Student: What stands out at this site on the target, a DUF4176 domain-containing protein from Lactobacillales?

Tutor: A leucine on a loop, whose greasy side chain sits among polar neighbours. Structures and outcomes here are all computed, not measured.

Student: Here is the target: MVESKQLLPLGSIVLLEEGLQKLIIVGRGAIYRDQVTQEEVFADYMGAIYPIGVNPETTIFFQNENIDRVIFRGFSDEEEERFMEVYGKWEQELTISKKRPE

And the starting minibinder, 90 residues long: SEEERREAIRLFEEVLRRIEEEGTDAFLDEENRRIMKRASELYMRLYPDSLRAMQQLSRDEPPVFSSEEEAEDYHRRAIRLVRKILERLR

Structure prediction before any mutation:
């Protein structure tokens, strides 16, 4: 059986594997152009430094596999559940390579 | 530049020494935090797309721990991070 990927809700706070600063998840399913490789890449999350929030200089893209610990799981209700169904179909249809975790 | 790389190495080596000697108290010391901030600014110029550089290296406030276990985990993470950064710089 293939395990389905589950994303944390917006507003979740995490620590990454080699991370010292808490990050708050402010976006999911980001497609952006990697400035070094010039490739379009896919990231599970866009995070900001907690508690500062979104700052273009400090916005961080990362994958589920980068997460070491969940400090706080964000709000989730029926709308989140329906969104995750749509997201799952959208993700399966992507042809863009997932950015490798560091 | 090469001069920035050498300075970053020196700063991260000093931070590592302080963290290893002072334990979790190292993160409350204002001078240690200043050195870390300078080191991270140099590192971000050298490796602007690094996840480690973007996320780890600058705090305006000391960390707040809710338990001794959390403080020890932070200490372990900091040492591991600085050593990995030094490997890249060297």
């Amino acid at each position: 059986m293939v395990e389905s990927k589950q994303l944390l809700p917006l507003g979740s706070i995490v620590l990454l594997e080699e991370g010292l600063q808490k990050l708050i998840i402010v976006g999911r399913g980001a497609i952006y152009r990697d400035q070094v490789t010039q490739e379009e890449v896919f990231a599970d999350y866009m995070g900001a430094i907690y508690p500062i929030g979104v700052n273009p200089e400090t916005t961080i893209f990362f994958q589920n596999e980068n997460i070491d610990r969940v400090i706080f799981r964000g709000f989730s209700d029926e709308e989140e559940e329906r969104f995750m169904e749509v997201y799952g179909k959208w993700e399966q249809e992507l042809t863009i390579s997932k950015k490798r975790p560091e | 530049s090469e001069e920035e790389r050498r300075e970053a190495i020196r700063l991260f080596e000093e931070v590592l020494r302080r963290i290893e000697e002072e334990g979790t108290d190292a993160f409350l010391d204002e001078e240690n935090r200043r050195i870390m901030k300078r080191a991270s600014e140099l590192y971000m110029r050298l490796y602007p797309d690094s996840l480690r550089a973007m996320q780890q290296l600058s705090r305006d406030e000391p960390p707040v721990f809710s338990s001794e276990e959390e403080a020890e985990d932070y200490h372990r993470r900091a040492i591991r991070l600085v050593r990995k950064i030094l490997e890249r710089l060297r």

Each step alters the binder and is compared with the best design so far. What comes of Leu57 to Ile with Arg77 to Ser?

Tutor: They are predicted to be severely damaging, leaving no reliable docked arrangement. Leu57 has no lasting contact, but Arg77, on helix 5, pairs with the target's Asp68, touches Leu15 and hydrogen-bonds to the Leu16 backbone. Serine probably cannot reach that far.

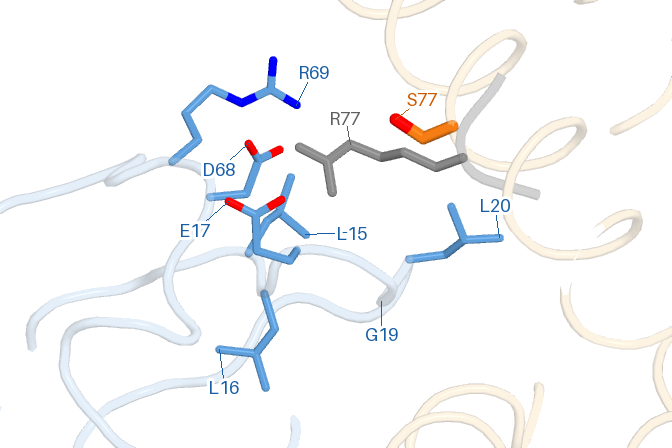
Arg77 to Ser near target Leu15, Leu16 and Asp68, with the old side chain gray, the new orange and target residues blue. These views use one predicted model apiece and draw its polar contacts as dashes; the text counts only contacts that most of the models share.

Student: And Ser50 to Asn with Arg77 to Ile?

Tutor: Again the prediction is severely damaging, with no trustworthy pose. Loop residue Ser50 only grazes the target's Glu102, so I suspect Arg77's lost charge and hydrogen bonding, though neither swap is isolated.

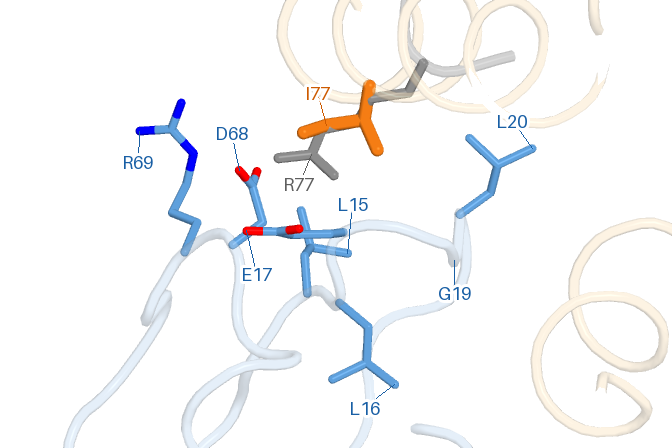
Arg77 to Ile near target Leu15, Leu16 and Asp68.

Student: What about Leu51 to His and Met54 to Lys, on helix 4?

Tutor: This pair is predicted to be advantageous and carries forward. His51 keeps leucine's contact with the target's Leu16 and adds Ile60. Lys54 gives up methionine's contact with Thr58, stays against Ile60 and hydrogen-bonds to the Thr59 backbone. Both seem to combine packing with polarity usefully, but the credit is shared.

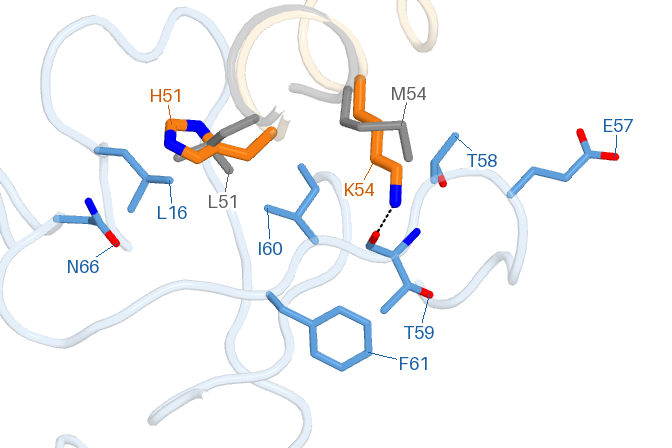
Leu51 to His and Met54 to Lys near target Leu16, Thr59 and Ile60.

Student: Next, Gln55 to Ser with Tyr74 to Phe?

Tutor: The predicted result is severely damaging. Gln55, on helix 4, hydrogen-bonds with the target's Gln21 and rests against Ile60, while the shorter serine only skims them. On helix 5, Phe74 keeps tyrosine's contact with the target's Leu20, so suspicion falls more on serine.

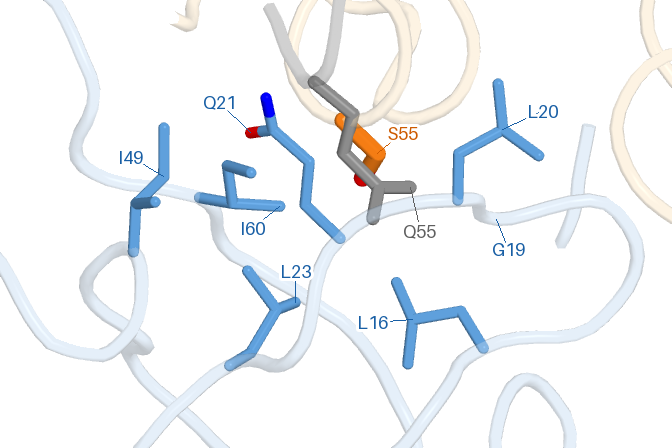
Gln55 to Ser near target Gln21 and Ile60.

Student: How do Asp49 to Ser and Gln56 to Arg fare?

Tutor: They are predicted to be damaging. Ser49, in a loop, removes a like-charge pairing with the target's Asp34, but also a hydrogen bond to the Gln35 backbone. Arg56, like glutamine, merely brushes the target, apparently offering nothing in return.

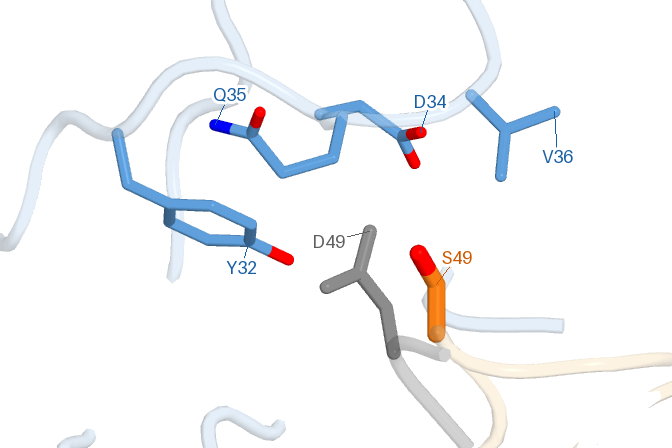
Asp49 to Ser near target Asp34 and Gln35.

Student: And Asp49 to Gly with Gln55 to Phe?

Tutor: That too is predicted to be damaging. Gly49 loses the bond to the target's Gln35. Phe55 trades bonds with Gln21 for packing against the target's Ile49, Glu57, Thr58 and Ile60, and the binder shifts, possibly to accommodate the ring.

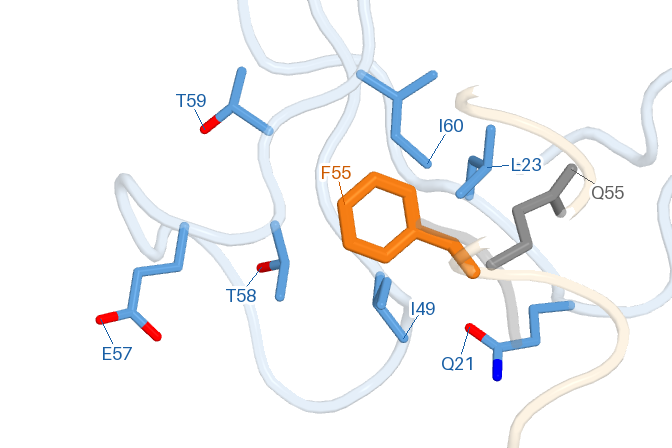
Gln55 to Phe near target Ile49, Thr58 and Ile60.

Student: What of Gln55 to Ile with Ser58 to Tyr?

Tutor: Damaging, the predictions say. Ile55 holds no lasting contact, and Tyr58, also on helix 4, loses serine's hydrogen bond to the target's Gln21 and its contact with Thr58. The added bulk apparently cannot replace those polar links.

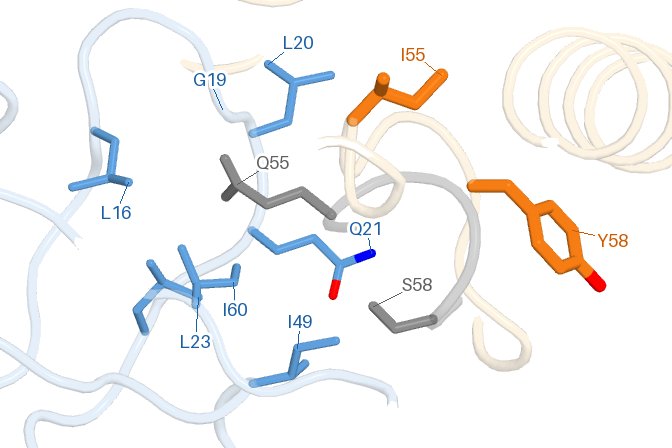
Gln55 to Ile and Ser58 to Tyr near target Gln21 and Ile60.

Student: Arg77 to Ala, by itself?

Tutor: It is predicted to be damaging. Alanine hardly reaches the target's Leu20 and loses the links to Leu15, Leu16 and Asp68. Arginine evidently earns its place despite lying near the target's positive Arg69.

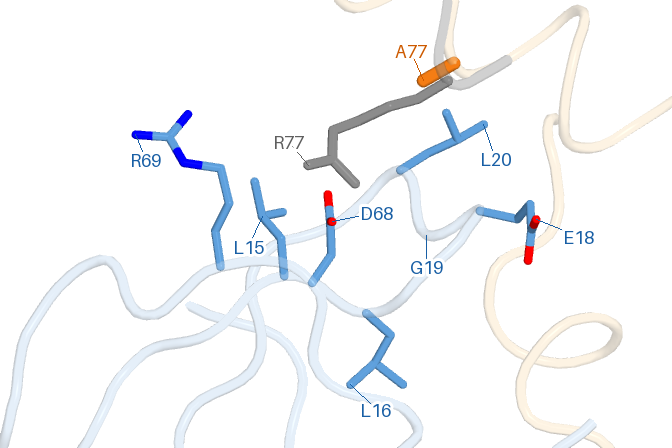
Arg77 to Ala near target Leu15, Leu16 and Asp68.

Student: Then Asp73 to Ala with Leu81 to Ile, on helix 5?

Tutor: This step is predicted to be damaging. Ala73 forfeits a salt bridge to the target's Arg69, while Ile81 keeps leucine's contacts with Glu18 and Leu20 and adds Gly19. The missing charge is the likelier cause.

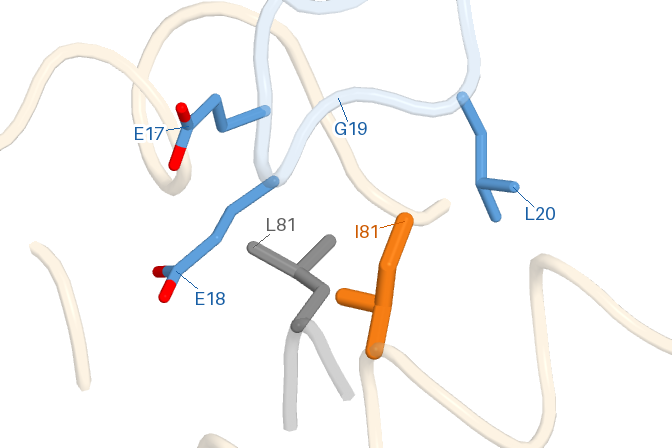
Leu81 to Ile near target Glu18, Gly19 and Leu20.

Student: What does Arg52 to Phe do?

Tutor: It is predicted to be advantageous, and is kept. This helix 4 position gives up a salt bridge with the target's Glu18, but its backbone now bonds to that residue's backbone, and the ring lies against Leu20. Covering a greasy side chain may be worth more than the charge pair.

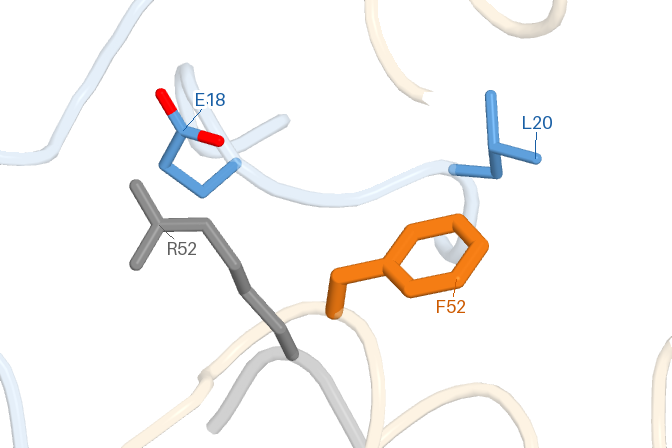
Arg52 to Phe near target Glu18 and Leu20.

Student: And Gln55 to Leu alone?

Tutor: That is predicted to be severely damaging. Leucine still touches the target's Gln21, Leu23 and Ile60, but loses Gly19, Ile49 and the hydrogen bonds to the Leu20 and Gln21 backbones. Since the sizes are similar, glutamine's amide looks like the key.

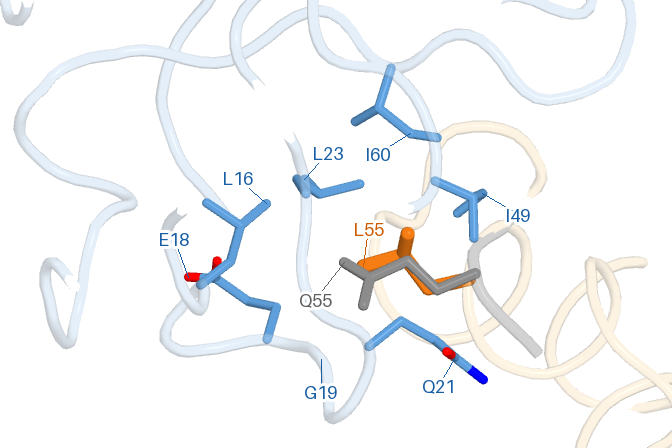
Gln55 to Leu near target Gln21, Leu23 and Ile60.

Student: How about Ser50 to Arg with Ala78 to Ser?

Tutor: Together they are predicted to be damaging. Arg50 gains a salt bridge with the target's Glu18, while the binder's Lys84 loses one. Ser78, on helix 5, touches the target's Leu20 as alanine does, though a hydroxyl may suit that greasy partner less.

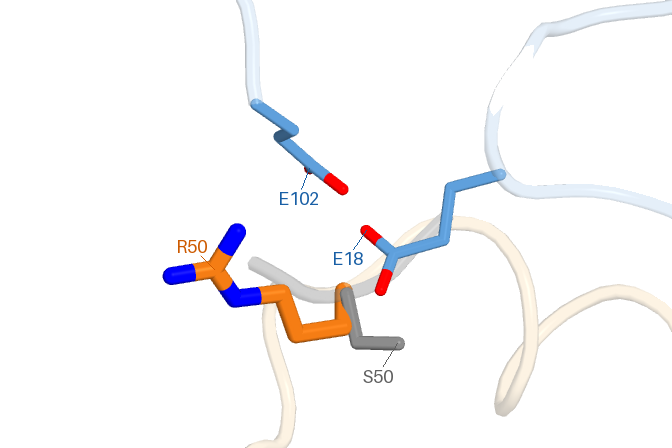
Ser50 to Arg near target Glu18 and Glu102.

Student: Asp49 to Asn with Arg88 to Thr?

Tutor: These are predicted to be tolerated, with no real change, and are not adopted. Asn49 hydrogen-bonds to the target's Asp34 instead of repelling it, but loses a salt bridge to Lys99. Thr88, on helix 5, loses one to Glu102. Gain and losses may cancel.

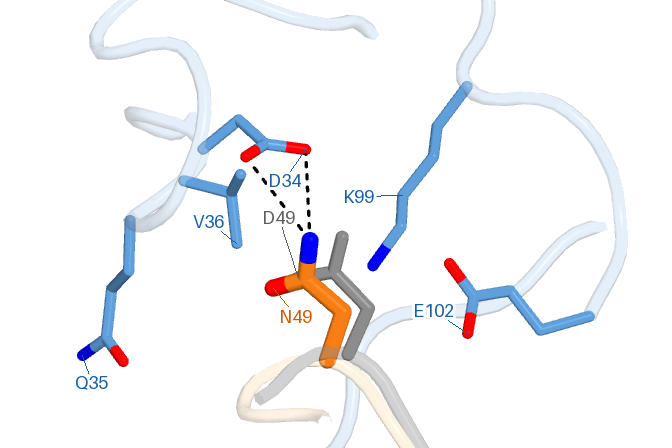
Asp49 to Asn near target Asp34 and Lys99.

Student: What happens with Tyr74 to Ile and Leu81 to Met?

Tutor: The predicted effect is damaging. Ile74 scarcely meets the target's Leu20, and Met81 keeps Glu18 but lets go of Gly19 and Leu20. Both uncover the same leucine, which plausibly explains it.

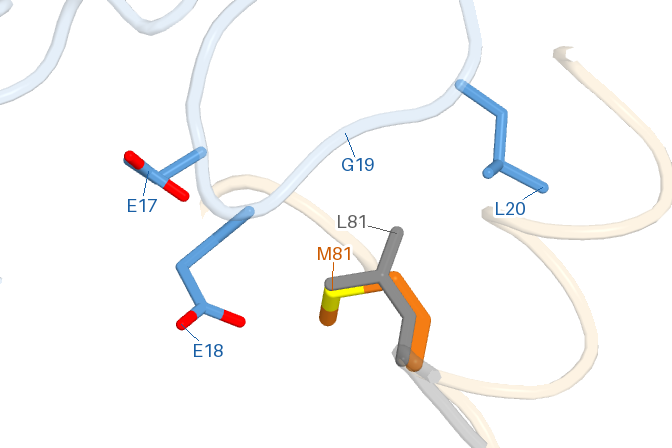
Leu81 to Met near target Glu18, Gly19 and Leu20.

Student: And Tyr74 to Trp?

Tutor: It is predicted to be damaging. Both rings lie against the target's Leu20, so that contact doesn't explain it. Elsewhere His51 loses the target's Glu18 and Gln55 packs less against Gln21, perhaps because the larger ring nudges the interface.

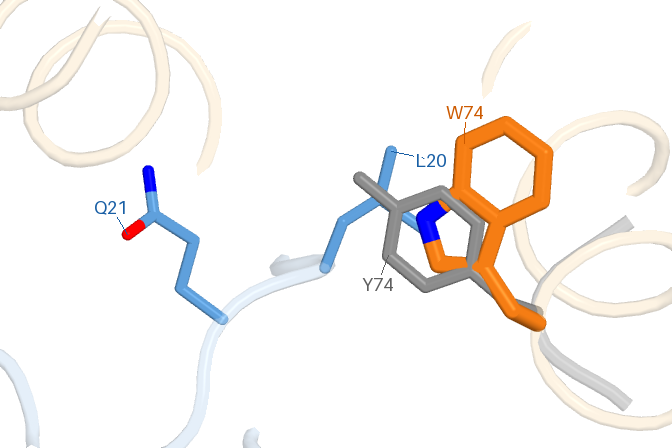
Tyr74 to Trp near target Leu20 and Gln21.

Student: What about Arg80 to Met, on helix 5?

Tutor: The swap is predicted to be tolerated, making little difference, so arginine stays. Methionine drops a hydrogen bond to the backbone of the target's Glu17 and makes no lasting contact, suggesting that bond is dispensable.

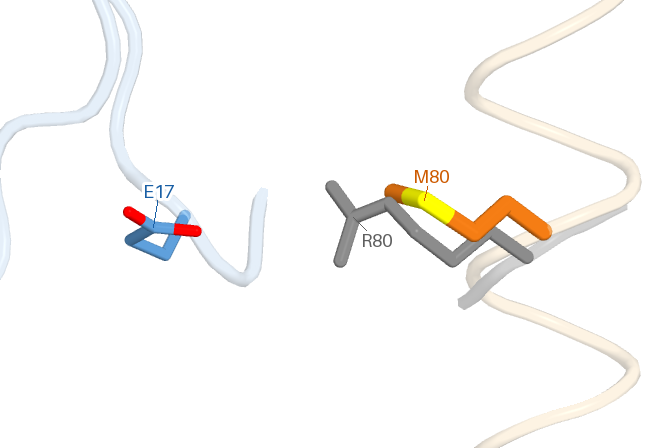
Arg80 to Met near target Glu17.

Student: Gln56 to Glu with Leu81 to His?

Tutor: This combination is predicted to be advantageous and becomes the best design so far. Glu56, on helix 4, hydrogen-bonds to the target's Gln21, which glutamine only grazes. His81 keeps leucine's packing against Glu18, Gly19 and Leu20 and adds a bond to the Gly19 backbone. Either or both may help by satisfying the loop's polar groups.

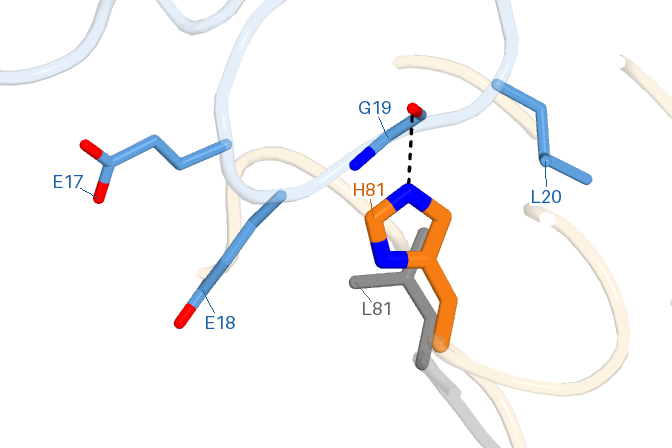
Leu81 to His near target Glu18, Gly19 and Leu20.

Student: And Gln55 to Tyr with His81 to Ile?

Tutor: Severely damaging is the prediction. Both keep their packing partners, but Tyr55 loses hydrogen bonds to the backbones of the target's Glu18, Leu20 and Gln21, and Ile81 loses the one to Gly19. Filling the space seems insufficient.

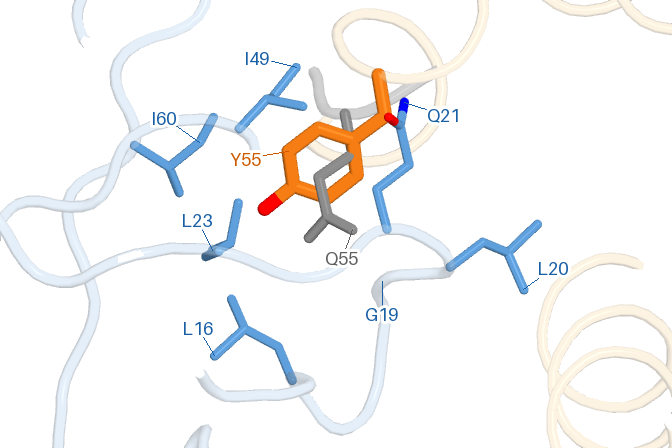
Gln55 to Tyr near target Gly19, Leu20 and Gln21.

Student: What about Ser58 to Ala?

Tutor: It is predicted to be tolerated, with essentially no change, so serine remains. Both fit against the target's Ile49 and Thr58, so the hydroxyl appears unnecessary by now.

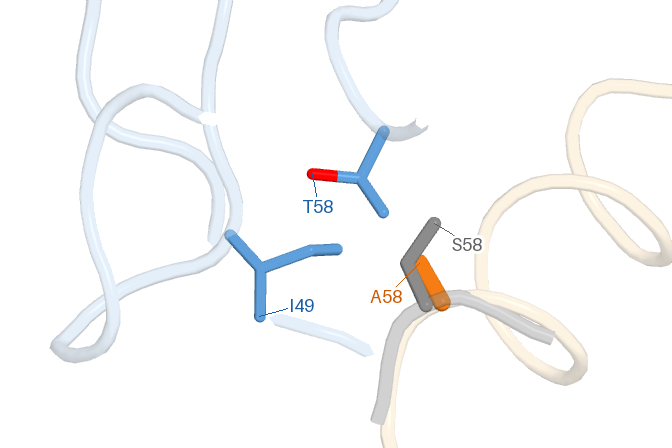
Ser58 to Ala near target Ile49 and Thr58.

Student: Which design is best overall?

Tutor: The one carrying Leu51 to His, Arg52 to Phe, Met54 to Lys, Gln56 to Glu and Leu81 to His. It is predicted to be far better than the start, with a confidently modelled interface.

Its sequence is: SEEERREAIRLFEEVLRRIEEEGTDAFLDEENRRIMKRASELYMRLYPDSHFAKQELSRDEPPVFSSEEEAEDYHRRAIRHVRKILERLR

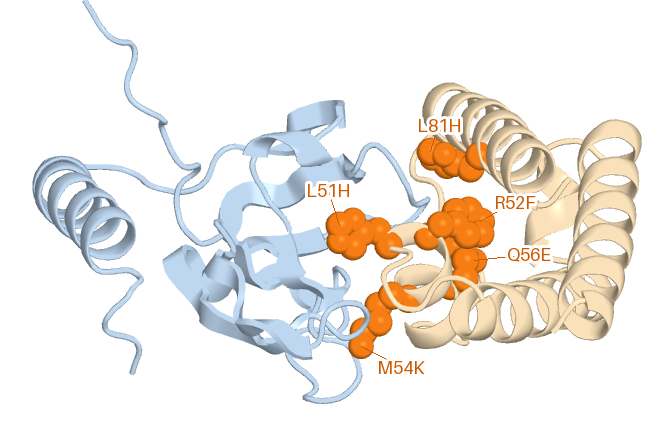
The final complex, with the target pale blue, the binder pale orange and changed side chains as orange spheres.

Student: So what does this target want from a binder?

Tutor: The predictions favor gripping its loop from Glu18 to Gln21 with both packing and hydrogen bonds. The binder's Phe52, Tyr74, Ala78 and His81 surround the target's Leu20, while Gln55's amide and the long, positive Arg77 bond to the loop's backbone. His51 with Lys54, and Glu56 with His81, are favored as pairs that add polar contacts, and an acid at binder position 73 complements the target's Arg69. Positions 80 and 58 look more forgiving, accepting methionine and alanine respectively. The predictions argue against replacing Gln55, even with something that packs well, shortening Arg77, enlarging Tyr74 or uncovering the target's Leu20.